# Reading a nanobody interface one swap at a time

A proline sits in a surface loop of the target, its side chain closed into a small, water-repelling ring. Nearby strands and a helix complete the site. The target is an A-kinase anchor protein 7-like phosphoesterase domain-containing protein from [Myrmecia] bisecta, and the sequence shown may be just one domain of it.

Target sequence: MRPTHFLALRLSDKAGVAETIRTVQAALAQHDQLWGSAVVDAKKAHFTLLTLTLATPDAEERALQRMATLSTLGGLTLQLAGLNTLDEGKVLFLDVEQGRSQLMAFANSVQRHFRAAGWKPDFPFVPHVTIAKASQLNKSQKSQMPPFDVARLPSLTVPLVWIGELHLCKMSQERAPQLGFRHALVTAVWP

Starting nanobody (VHH): QVQLVESGGGSVQAGGSLRLSCAASGSTDSITAMAWFRQAPGKGREGVAVISSSKSYADAVKGRFTISQDNAKNTLYLQMNSLKPEDTAMYYCAAVDTDLDDKEAFHSAYWAYWGQGTQVTVSS

Predicted structure:
């Protein structure tokens, strides 16, 4: 079954994040036209902690109730810095330096919490803020896509960001230019 | 929280040996695996050796490098023999508290804790 929702730490309102992503995306497009076509919407920057299939409003409500029982932790202070890849070079992302271990520990605890309630999470959590991905392209384009070398891109650092909210987000089925988070229910269940 | 501090780097001629150390401190009870990664200038950070319930090595270092661990002192080692100029890199110690499969273990993105690195330079 396809996921319908995900738990996210949203970065869209954090100073400098979208700007940093767009700077990298512009540099990427200068180096490779296919990768330039593979960029994602920088205004939707986030970390996905796990995906969920919530087929009914009752399932959504149970997921929100499960979120409300998460252990309280302090907020996360993160420095988004560095570029890395996943999926054999097919996903380019902005990495995490400061706060990496705290973010991973929190994400893993959320996944364990939901697994205990019967939801099967994606494992393992990898901190990544997507910049570009080959799945944005059609099959013909993907077959021609060279591996990307992150050393060809500028090394940028986003200022420290503070994250104090965990969001349950509903996936959009709109076309790519209009794909967006559907805000099902936004709950600040933040450590 | 876990802190990792590498030491033992330096310069050596090809064919020489070095032993790297990584001291782990803090909340080490939950650590399930440790590893050495390396990064040459202009390249990505690559896995060198991983220790968990077993030991695994990158093809480029098999038979030359040995990873080991002193659990009583939370110290990770990398014995590097028959060093080559292409082994020149910044070497990083890494640790993780989740289970990783073989493919994940050699990819830097899956590791939670990192040291600052120690430089190894191998001259011809």
């Amino acid at each position: 079954m396809r996921p319908t929702h995900f738990l996210a730490l949203r970065l869209s309102d954090k100073a400098g994040v979208a700007e940093t992503i767009r700077t990298v995306q512009a540099a990427l497009a200068q180096h490779d036209q296919l990768w330039g076509s593979a960029v994602v919407d920088a205004k939707k920057a986030h970390f996905t902690l796990l995906t969920l299939t919530l087929a009914t409003p009752d399932a959504e409500e149970r997921a929100l109730q499960r979120m409300a029982t998460l252990s309280t932790l302090g907020g996360l202070t993160l420095q988004l810095a560095g570029l890395n890849t996943l999926d054999e070079g097919k996903v380019l992302f902005l990495d995490v330096e400061q706060g990496r271990s705290q973010l991973m520990a929190f994400a893993n605890s959320v996944q364990r919490h939901f697994r205990a309630a019967g939801w099967k999470p994606d494992f393992p959590f990898v901190p990544h803020v997507t910049i570009a991905k080959a799945s944005q392209l059609n099959k013909s384009q993907k077959s021609q896509m060279p591996p990307f070398d992150v050393a060809r891109l500028p090394s940028l650092t986003v200022p420290l960001v503070w994250i104090g909210e965990l969001h349950l987000c509903k996936m959009s089925q709109e076309r790519a230019p209009q794909l967006g988070f559907r805000h099902a229910l936004v709950t600040a269940v933040w450590p | 929280q876990v802190q990792l501090v590498e030491s033992g780097g330096g310069s050596v001629q090809a064919g020489g040996s070095l032993r790297l150390s990584c001291a782990a401190s803090g909340s080490t009870d939950s650590i399930t695996a440790m590893a050495w990664f390396r990064q040459a200038p202009g390249k990505g950070r690559e896995g060198v050796a991983v220790i968990s319930s077993s030991k695994s090595y990158a093809d480029a270092v098999k038979g030359r490098f040995t990873i080991s661990q002193d659990n009583a002192k939370n110290t990770l080692y990398l014995q590097m023999n028959s060093l080559k100029p292409e082994d020149t890199a910044m070497y990083y110690c890494a640790a993780v508290d989740t289970d990783l499969d073989d493919k994940e273990a050699f990819h830097s993105a899956y590791w939670a804790y990192w040291g600052q690195g120690t430089q190894v330079t191998v001259s011809s």

The structures and binding effects described here all come from prediction, not measurement. Residues are numbered sequentially along each chain, without an antibody numbering scheme. Each round makes one or two swaps in the parent sequence, meaning the best design so far, and is judged against it. Every swap lies in the binder's CDR3 loop unless noted.

## Where CDR3 meets helix, strand and loop

Round 1 makes the swap Tyr113Trp, which is expected to hurt binding badly. The binder's tyrosine rests against the target's helical Ser101, but with tryptophan there is no reliable model of the complex. The larger double ring may not fit against the helix. The parent sequence stands.

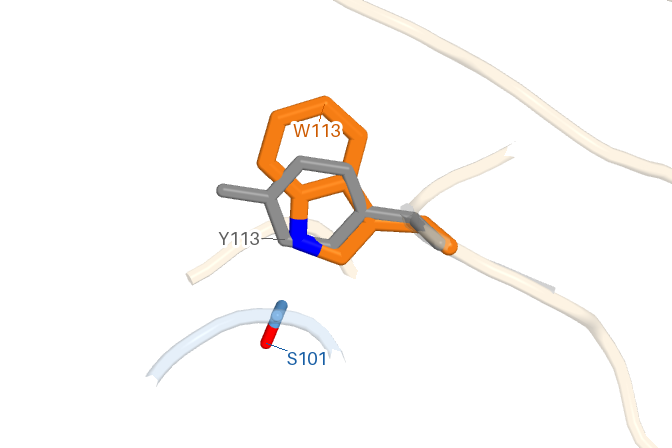
Tyr113Trp beside the target's Ser101, with the old side chain in gray, the new one in orange and the target in blue. Throughout, dashed lines are the polar contacts of just the one model drawn; a bond that most other predictions lack is treated as absent in the text.

Round 2 tries Ser108Asn, and this is expected to help. Both serine and asparagine hydrogen-bond to Asn84 on a strand of the target. The amide reaches farther and offers separate donor and acceptor groups, so it may make the same bond with better geometry. Asn108 joins the parent sequence.

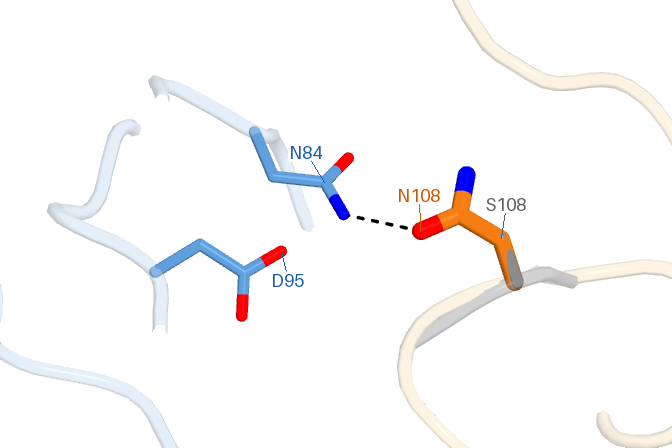
Ser108Asn with the target's Asn84 and Asp95.

In round 3, Glu104Arg is expected to make little difference. Either side chain lies against the loop proline, the target's Pro124. Since reversing the charge matters so little, the contact probably uses the hydrocarbon stretch that both residues share. The binder keeps Glu104.

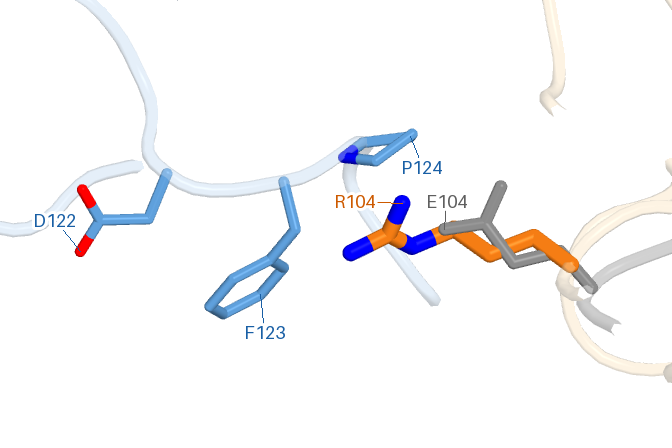
Glu104Arg near the target's Asp122, Phe123 and Pro124.

## The nonpolar patch and its neighbours

Round 4 pairs Tyr110Trp with Tyr113Arg, a combination expected to hurt considerably. In the parent sequence, Tyr110 nestles against the target's nonpolar Leu86, Pro124 and Val126, while Tyr113 covers the target's Ser101. The variant has no trustworthy binding position and is dropped. A bulkier ring could crowd the patch, or a flexible, charged arginine could be a poor substitute for a ring.

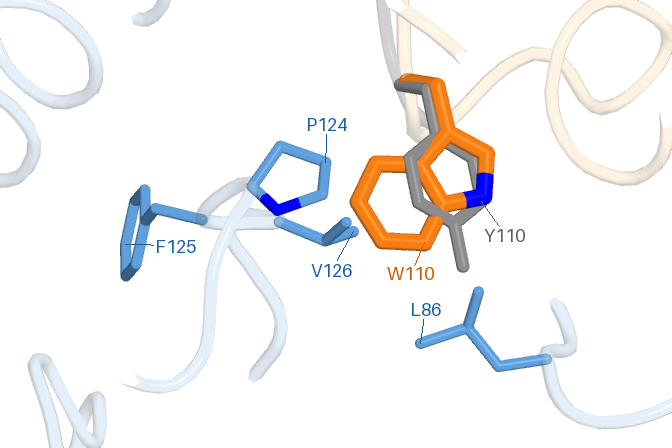
Tyr110Trp, overlaid on the earlier design's pose, with the target's Leu86, Pro124, Phe125 and Val126.

Ala109Asp and Ala112Trp come together in round 5 and are expected to hurt a great deal. The backbone of the binder's Ala109 hydrogen-bonds to the target's Arg100, and Ala112 touches the target's Met104. After the swaps, the binder cannot be placed with confidence. Alanine lets a loop approach closely, so an added charge or a large ring may obstruct that approach. Both alanines stay.

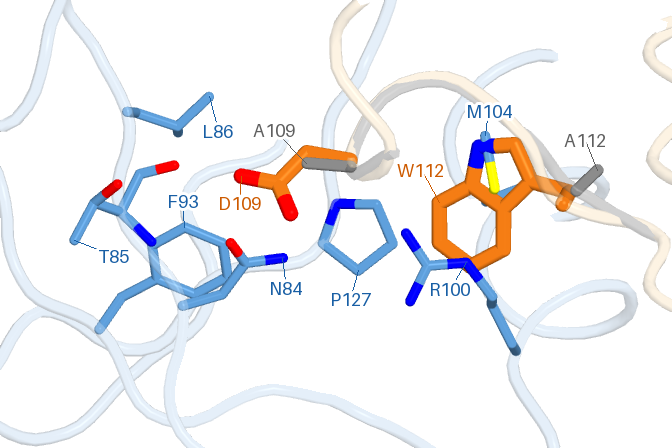
Ala109Asp and Ala112Trp, overlaid on the earlier pose, with target residues including Leu86, Phe93, Arg100 and Met104.

Round 6 combines Leu100Ile and Lys103Val, which are expected to hurt severely. The binder's Leu100 only grazes the target's Pro124, while Lys103 forms a salt bridge with the target's Glu88. No dependable complex emerges for the variant. Valine cannot make that bridge, and both new residues branch next to the backbone, which may reshape the loop. Neither is kept.

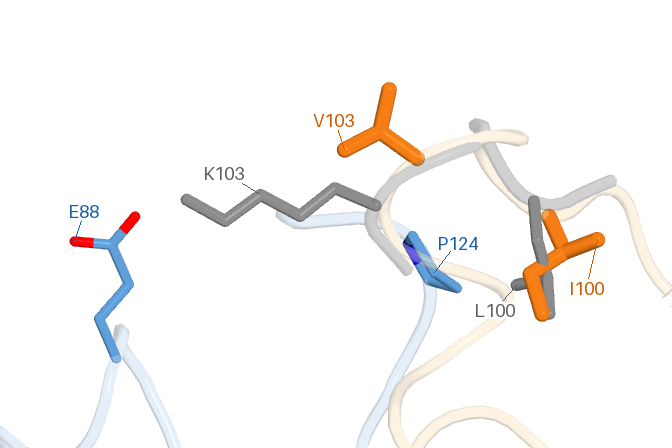
Lys103Val and Leu100Ile, overlaid on the earlier pose, with the target's Glu88 and Pro124.

## Along the target's helix

Round 7 introduces Asp97His and Trp111Tyr, and the pair is expected to help. Binder position 97 has no lasting target contact before or after. Position 111 hydrogen-bonds to the target's Arg100 through its backbone with either ring. What changes is that the binder's Thr98 now touches the target's Pro124, hinting that the loop settles differently. Neither swap can be credited alone, and both enter the parent sequence.

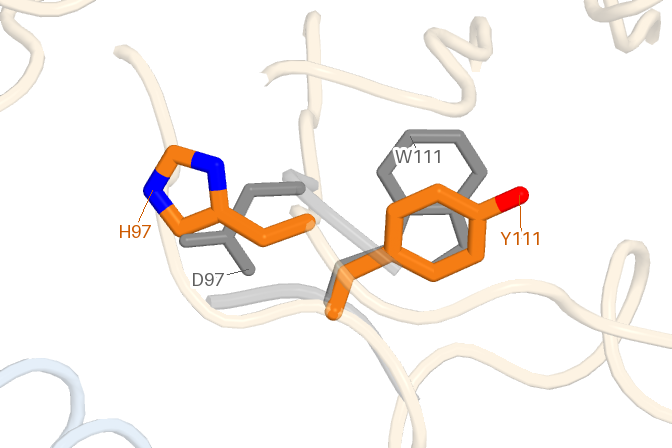
Trp111Tyr and Asp97His, with no target residue close enough to be drawn.

For round 8 the swaps are Tyr111Leu and Ala112Phe, expected to hurt markedly. In the parent sequence, Tyr111 makes its backbone bond to the target's Arg100, and Ala112 now fits against both Ser101 and Met104 of the target. The variant yields no convincing complex and is set aside. Phenylalanine may be too large for the space that a methyl group fills, though the lost ring at 111 could matter too.

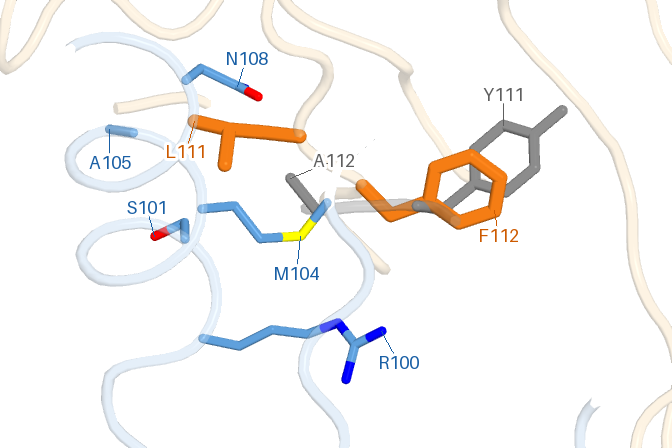
Ala112Phe and Tyr111Leu, overlaid on the earlier pose, with target residues including Arg100, Ser101 and Met104.

Round 9, Ala109Phe with Ala112Pro, is expected to do serious harm to binding. The binder's alanines normally meet the target's Arg100, Ser101 and Met104, but the variant's placement is uncertain. Phenylalanine adds bulk beside a backbone hydrogen bond, and proline restricts the backbone and removes an amide hydrogen. Either could spoil the fit, and the parent sequence is unchanged.

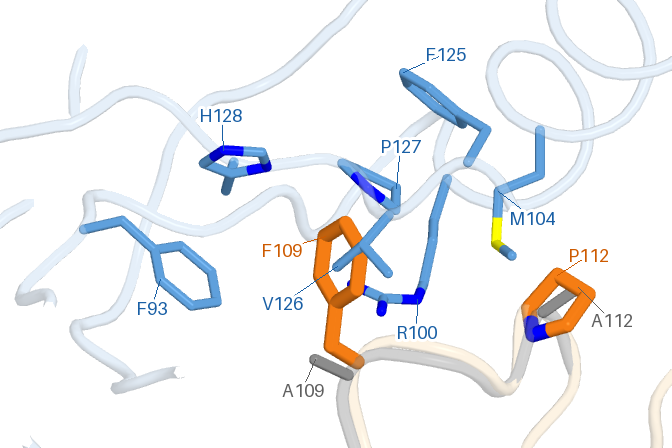
Ala109Phe and Ala112Pro, overlaid on the earlier pose, with target residues including Phe93, Arg100, Met104 and Pro127.

## Around the target's Pro124 and Ser101

Round 10 joins Tyr110Trp to Tyr113Phe and is expected to hurt substantially. The binder's tyrosines cover the target's Leu86, Pro124, Val126 and Ser101, whereas the variant finds no secure position and is discarded. Phenylalanine removes only a hydroxyl, while tryptophan changes the ring's size and shape. Together with round 4, that casts suspicion on Trp110 without isolating it.

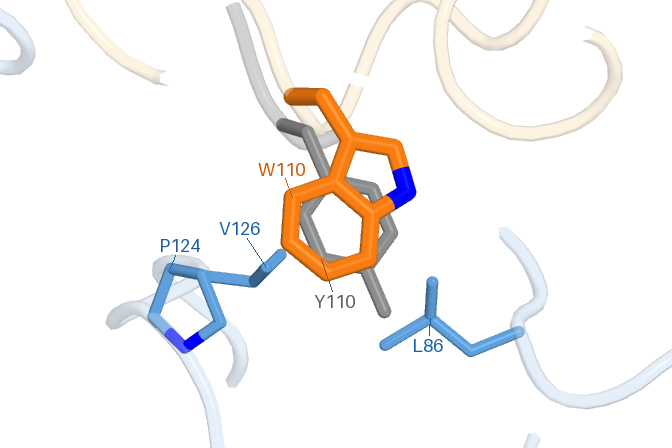
Tyr110Trp with the target's Leu86, Pro124 and Val126.

The single swap of round 11, Leu100Met, is expected to hurt greatly. By now the binder's Leu100 sits firmly against the target's Pro124, and methionine keeps no stable target contact. Both are hydrophobic, so shape is the likely difference: leucine's forked tip may meet the proline ring better than a flexible, unbranched chain. Leucine remains.

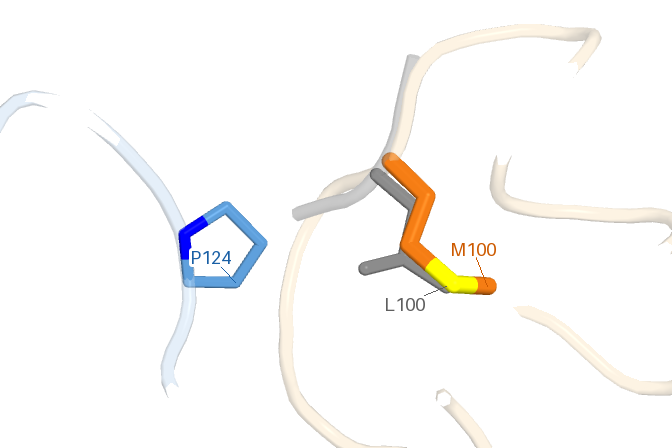
Leu100Met beside the target's Pro124.

Round 12 brings Tyr111Gly and Tyr113Gln, which are expected to hurt heavily. The binder's Tyr111 bonds through its backbone to the target's Arg100, and Tyr113 leans on the target's Ser101. Without them, the complex cannot be modelled reliably. Glycine may loosen the backbone, and glutamine lacks a ring's broad face. Both tyrosines are retained.

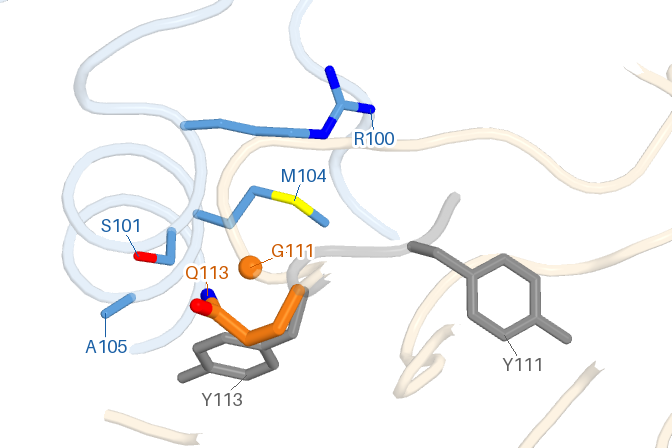
Tyr111Gly and Tyr113Gln, overlaid on the earlier pose, with the target's Arg100, Ser101, Met104 and Ala105.

In round 13, Thr32Lys in CDR1 accompanies Glu104Gln, and together they are expected to help. Neither residue at binder position 32 holds a target contact, and glutamine lies against the target's Pro124 just as glutamate does. The binder's Thr98 actually loses its contact with that proline, so the contacts do not explain the gain. Both swaps are carried forward.

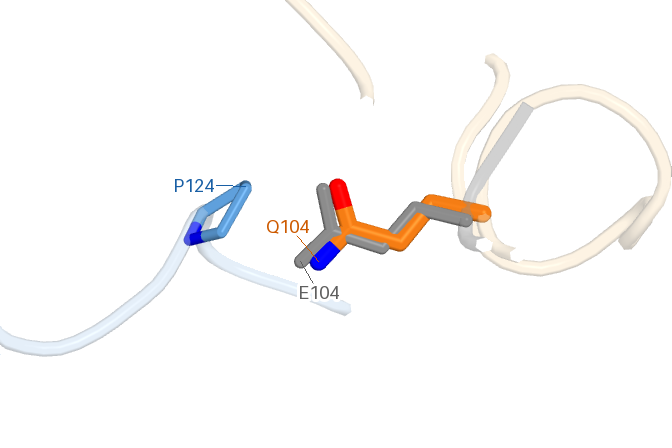
Glu104Gln beside the target's Pro124.

Round 14 tests Gln104Arg with Tyr113Lys, and the pair is expected to hurt sharply. Arginine still touches the target's Pro124, but lysine only brushes the target's Ser101, which tyrosine covers. The binder's Ala112 also trades its packing against Ser101 for a backbone hydrogen bond to it. Because Arg104 is about neutral in round 3, on an earlier parent sequence, losing the ring at 113 is the likelier cause. Neither swap is adopted.

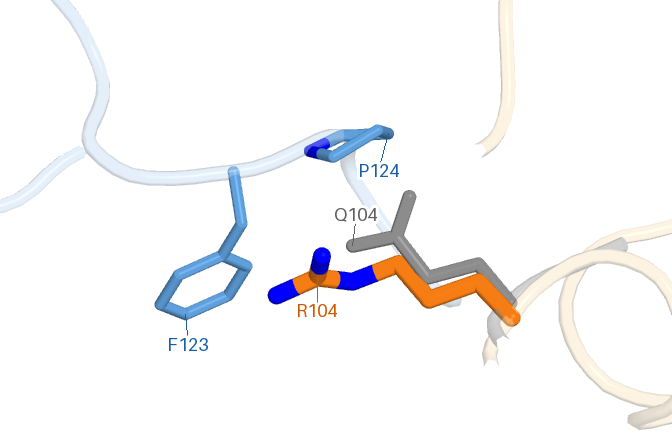
Gln104Arg near the target's Phe123 and Pro124.

## The target's polar side chains

Round 15 makes Tyr111Ser alone, which is expected to hurt badly. Tyrosine's backbone hydrogen-bonds to the target's Arg100, and the serine variant has no credible bound position. Serine has the same backbone atoms, so the ring probably helps to hold them in place. This fits the other variants here: tryptophan and tyrosine support a complex, while designs carrying leucine or glycine do not. Tyr111 stays.

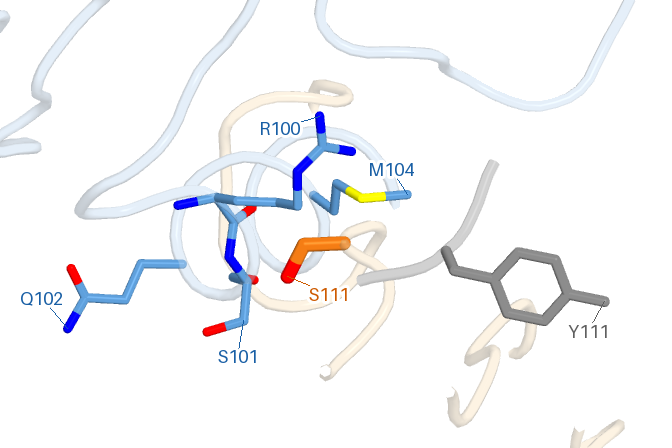
Tyr111Ser, overlaid on the earlier pose, with the target's Arg100, Ser101, Gln102 and Met104.

Asn108Phe, in round 16, is expected to hurt by a wide margin. The binder's asparagine hydrogen-bonds to the target's Asn84, and with phenylalanine the modelled complex becomes unreliable. Unlike serine or asparagine, this side chain cannot make that bond, and it brings nonpolar bulk to a polar spot. The parent sequence keeps Asn108.

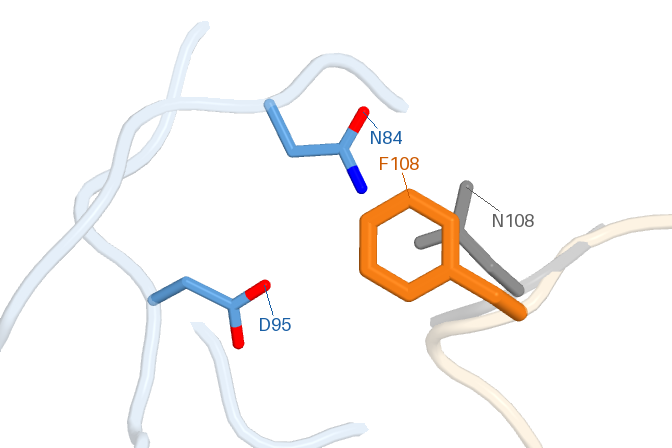
Asn108Phe with the target's Asn84 and Asp95.

Round 17 swaps in Lys103Arg and is expected to leave binding much as it is. The binder's Lys103, once in a salt bridge, now scarcely reaches the target's Glu88. Arginine makes no persistent contact, while the binder's Thr98 returns to the target's Pro124. The charge pair therefore seems to contribute little at this stage. Lysine is retained.

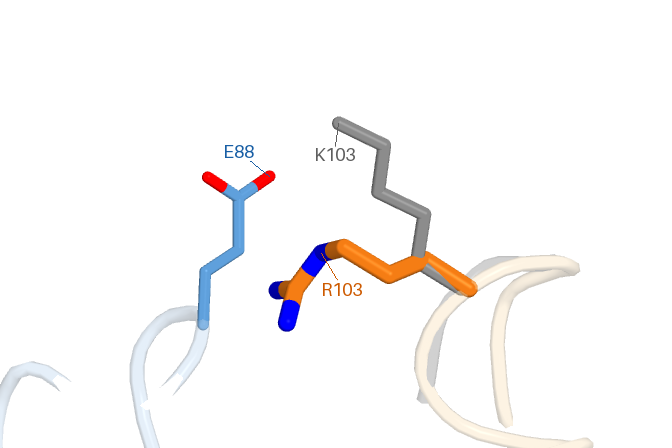
Lys103Arg with the target's Glu88.

Round 18 tries Tyr113Phe by itself, which is expected neither to help nor to hurt appreciably. Both rings rest on the target's Ser101, suggesting that the six-membered ring matters and the hydroxyl does not. It also points further toward Trp110 as the problem in round 10, although the parent sequence has changed since. Tyr113 remains.

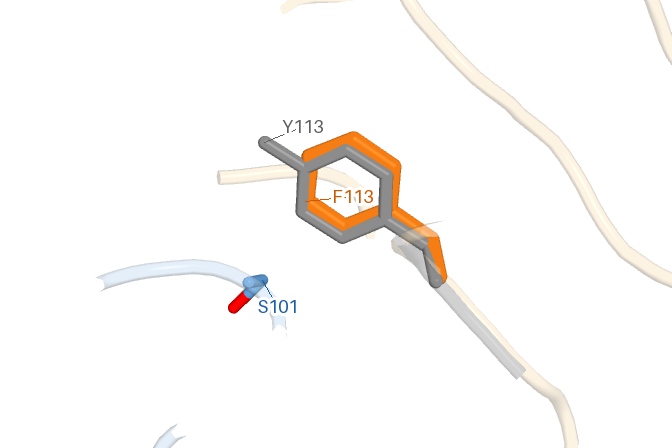
Tyr113Phe beside the target's Ser101.

## The whole interface

The best design is the parent sequence from round 13, carrying Thr32Lys, Asp97His, Glu104Gln, Ser108Asn and Trp111Tyr. Its interface is modelled with confidence, and it is predicted to bind far better than the starting nanobody.

Final nanobody: QVQLVESGGGSVQAGGSLRLSCAASGSTDSIKAMAWFRQAPGKGREGVAVISSSKSYADAVKGRFTISQDNAKNTLYLQMNSLKPEDTAMYYCAAVHTDLDDKQAFHNAYYAYWGQGTQVTVSS

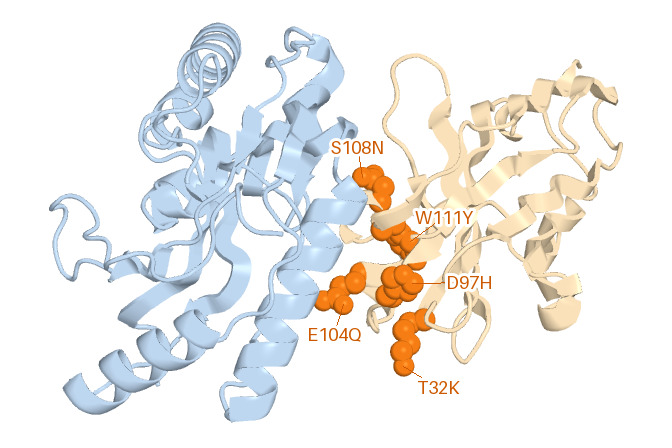
The final complex, with the target in pale blue, the binder in pale orange and the side chains that differ from the start as orange spheres.

CDR3 carries the interface. Against the target's strand, the predictions favor a compact hydrogen-bonding side chain at binder position 108, with asparagine ahead of serine as the partner for the target's Asn84. The binder's His107, never varied, bonds to the backbone of the target's Thr85 and touches its Leu86.

On the target's nonpolar patch of Leu86, Pro124 and Val126, they favor Tyr110, with Leu100 also meeting the proline. Binder position 104 touches it too and appears tolerant of different charges.

Along the target's helix, they favor alanines at binder positions 109 and 112, an aromatic residue at 111, and tyrosine or phenylalanine at 113. This arrangement presents the backbones of 109 and 111 to the target's Arg100 and packs 112 against its Ser101 and Met104.

The clearest things to avoid, each tested alone, are methionine at 100, phenylalanine at 108, serine at 111 and tryptophan at 113. On the weaker evidence of paired swaps, the predictions also disfavor tryptophan at 110, bulk, charge or proline in place of the two alanines, and flexible polar side chains in place of the ring at 113.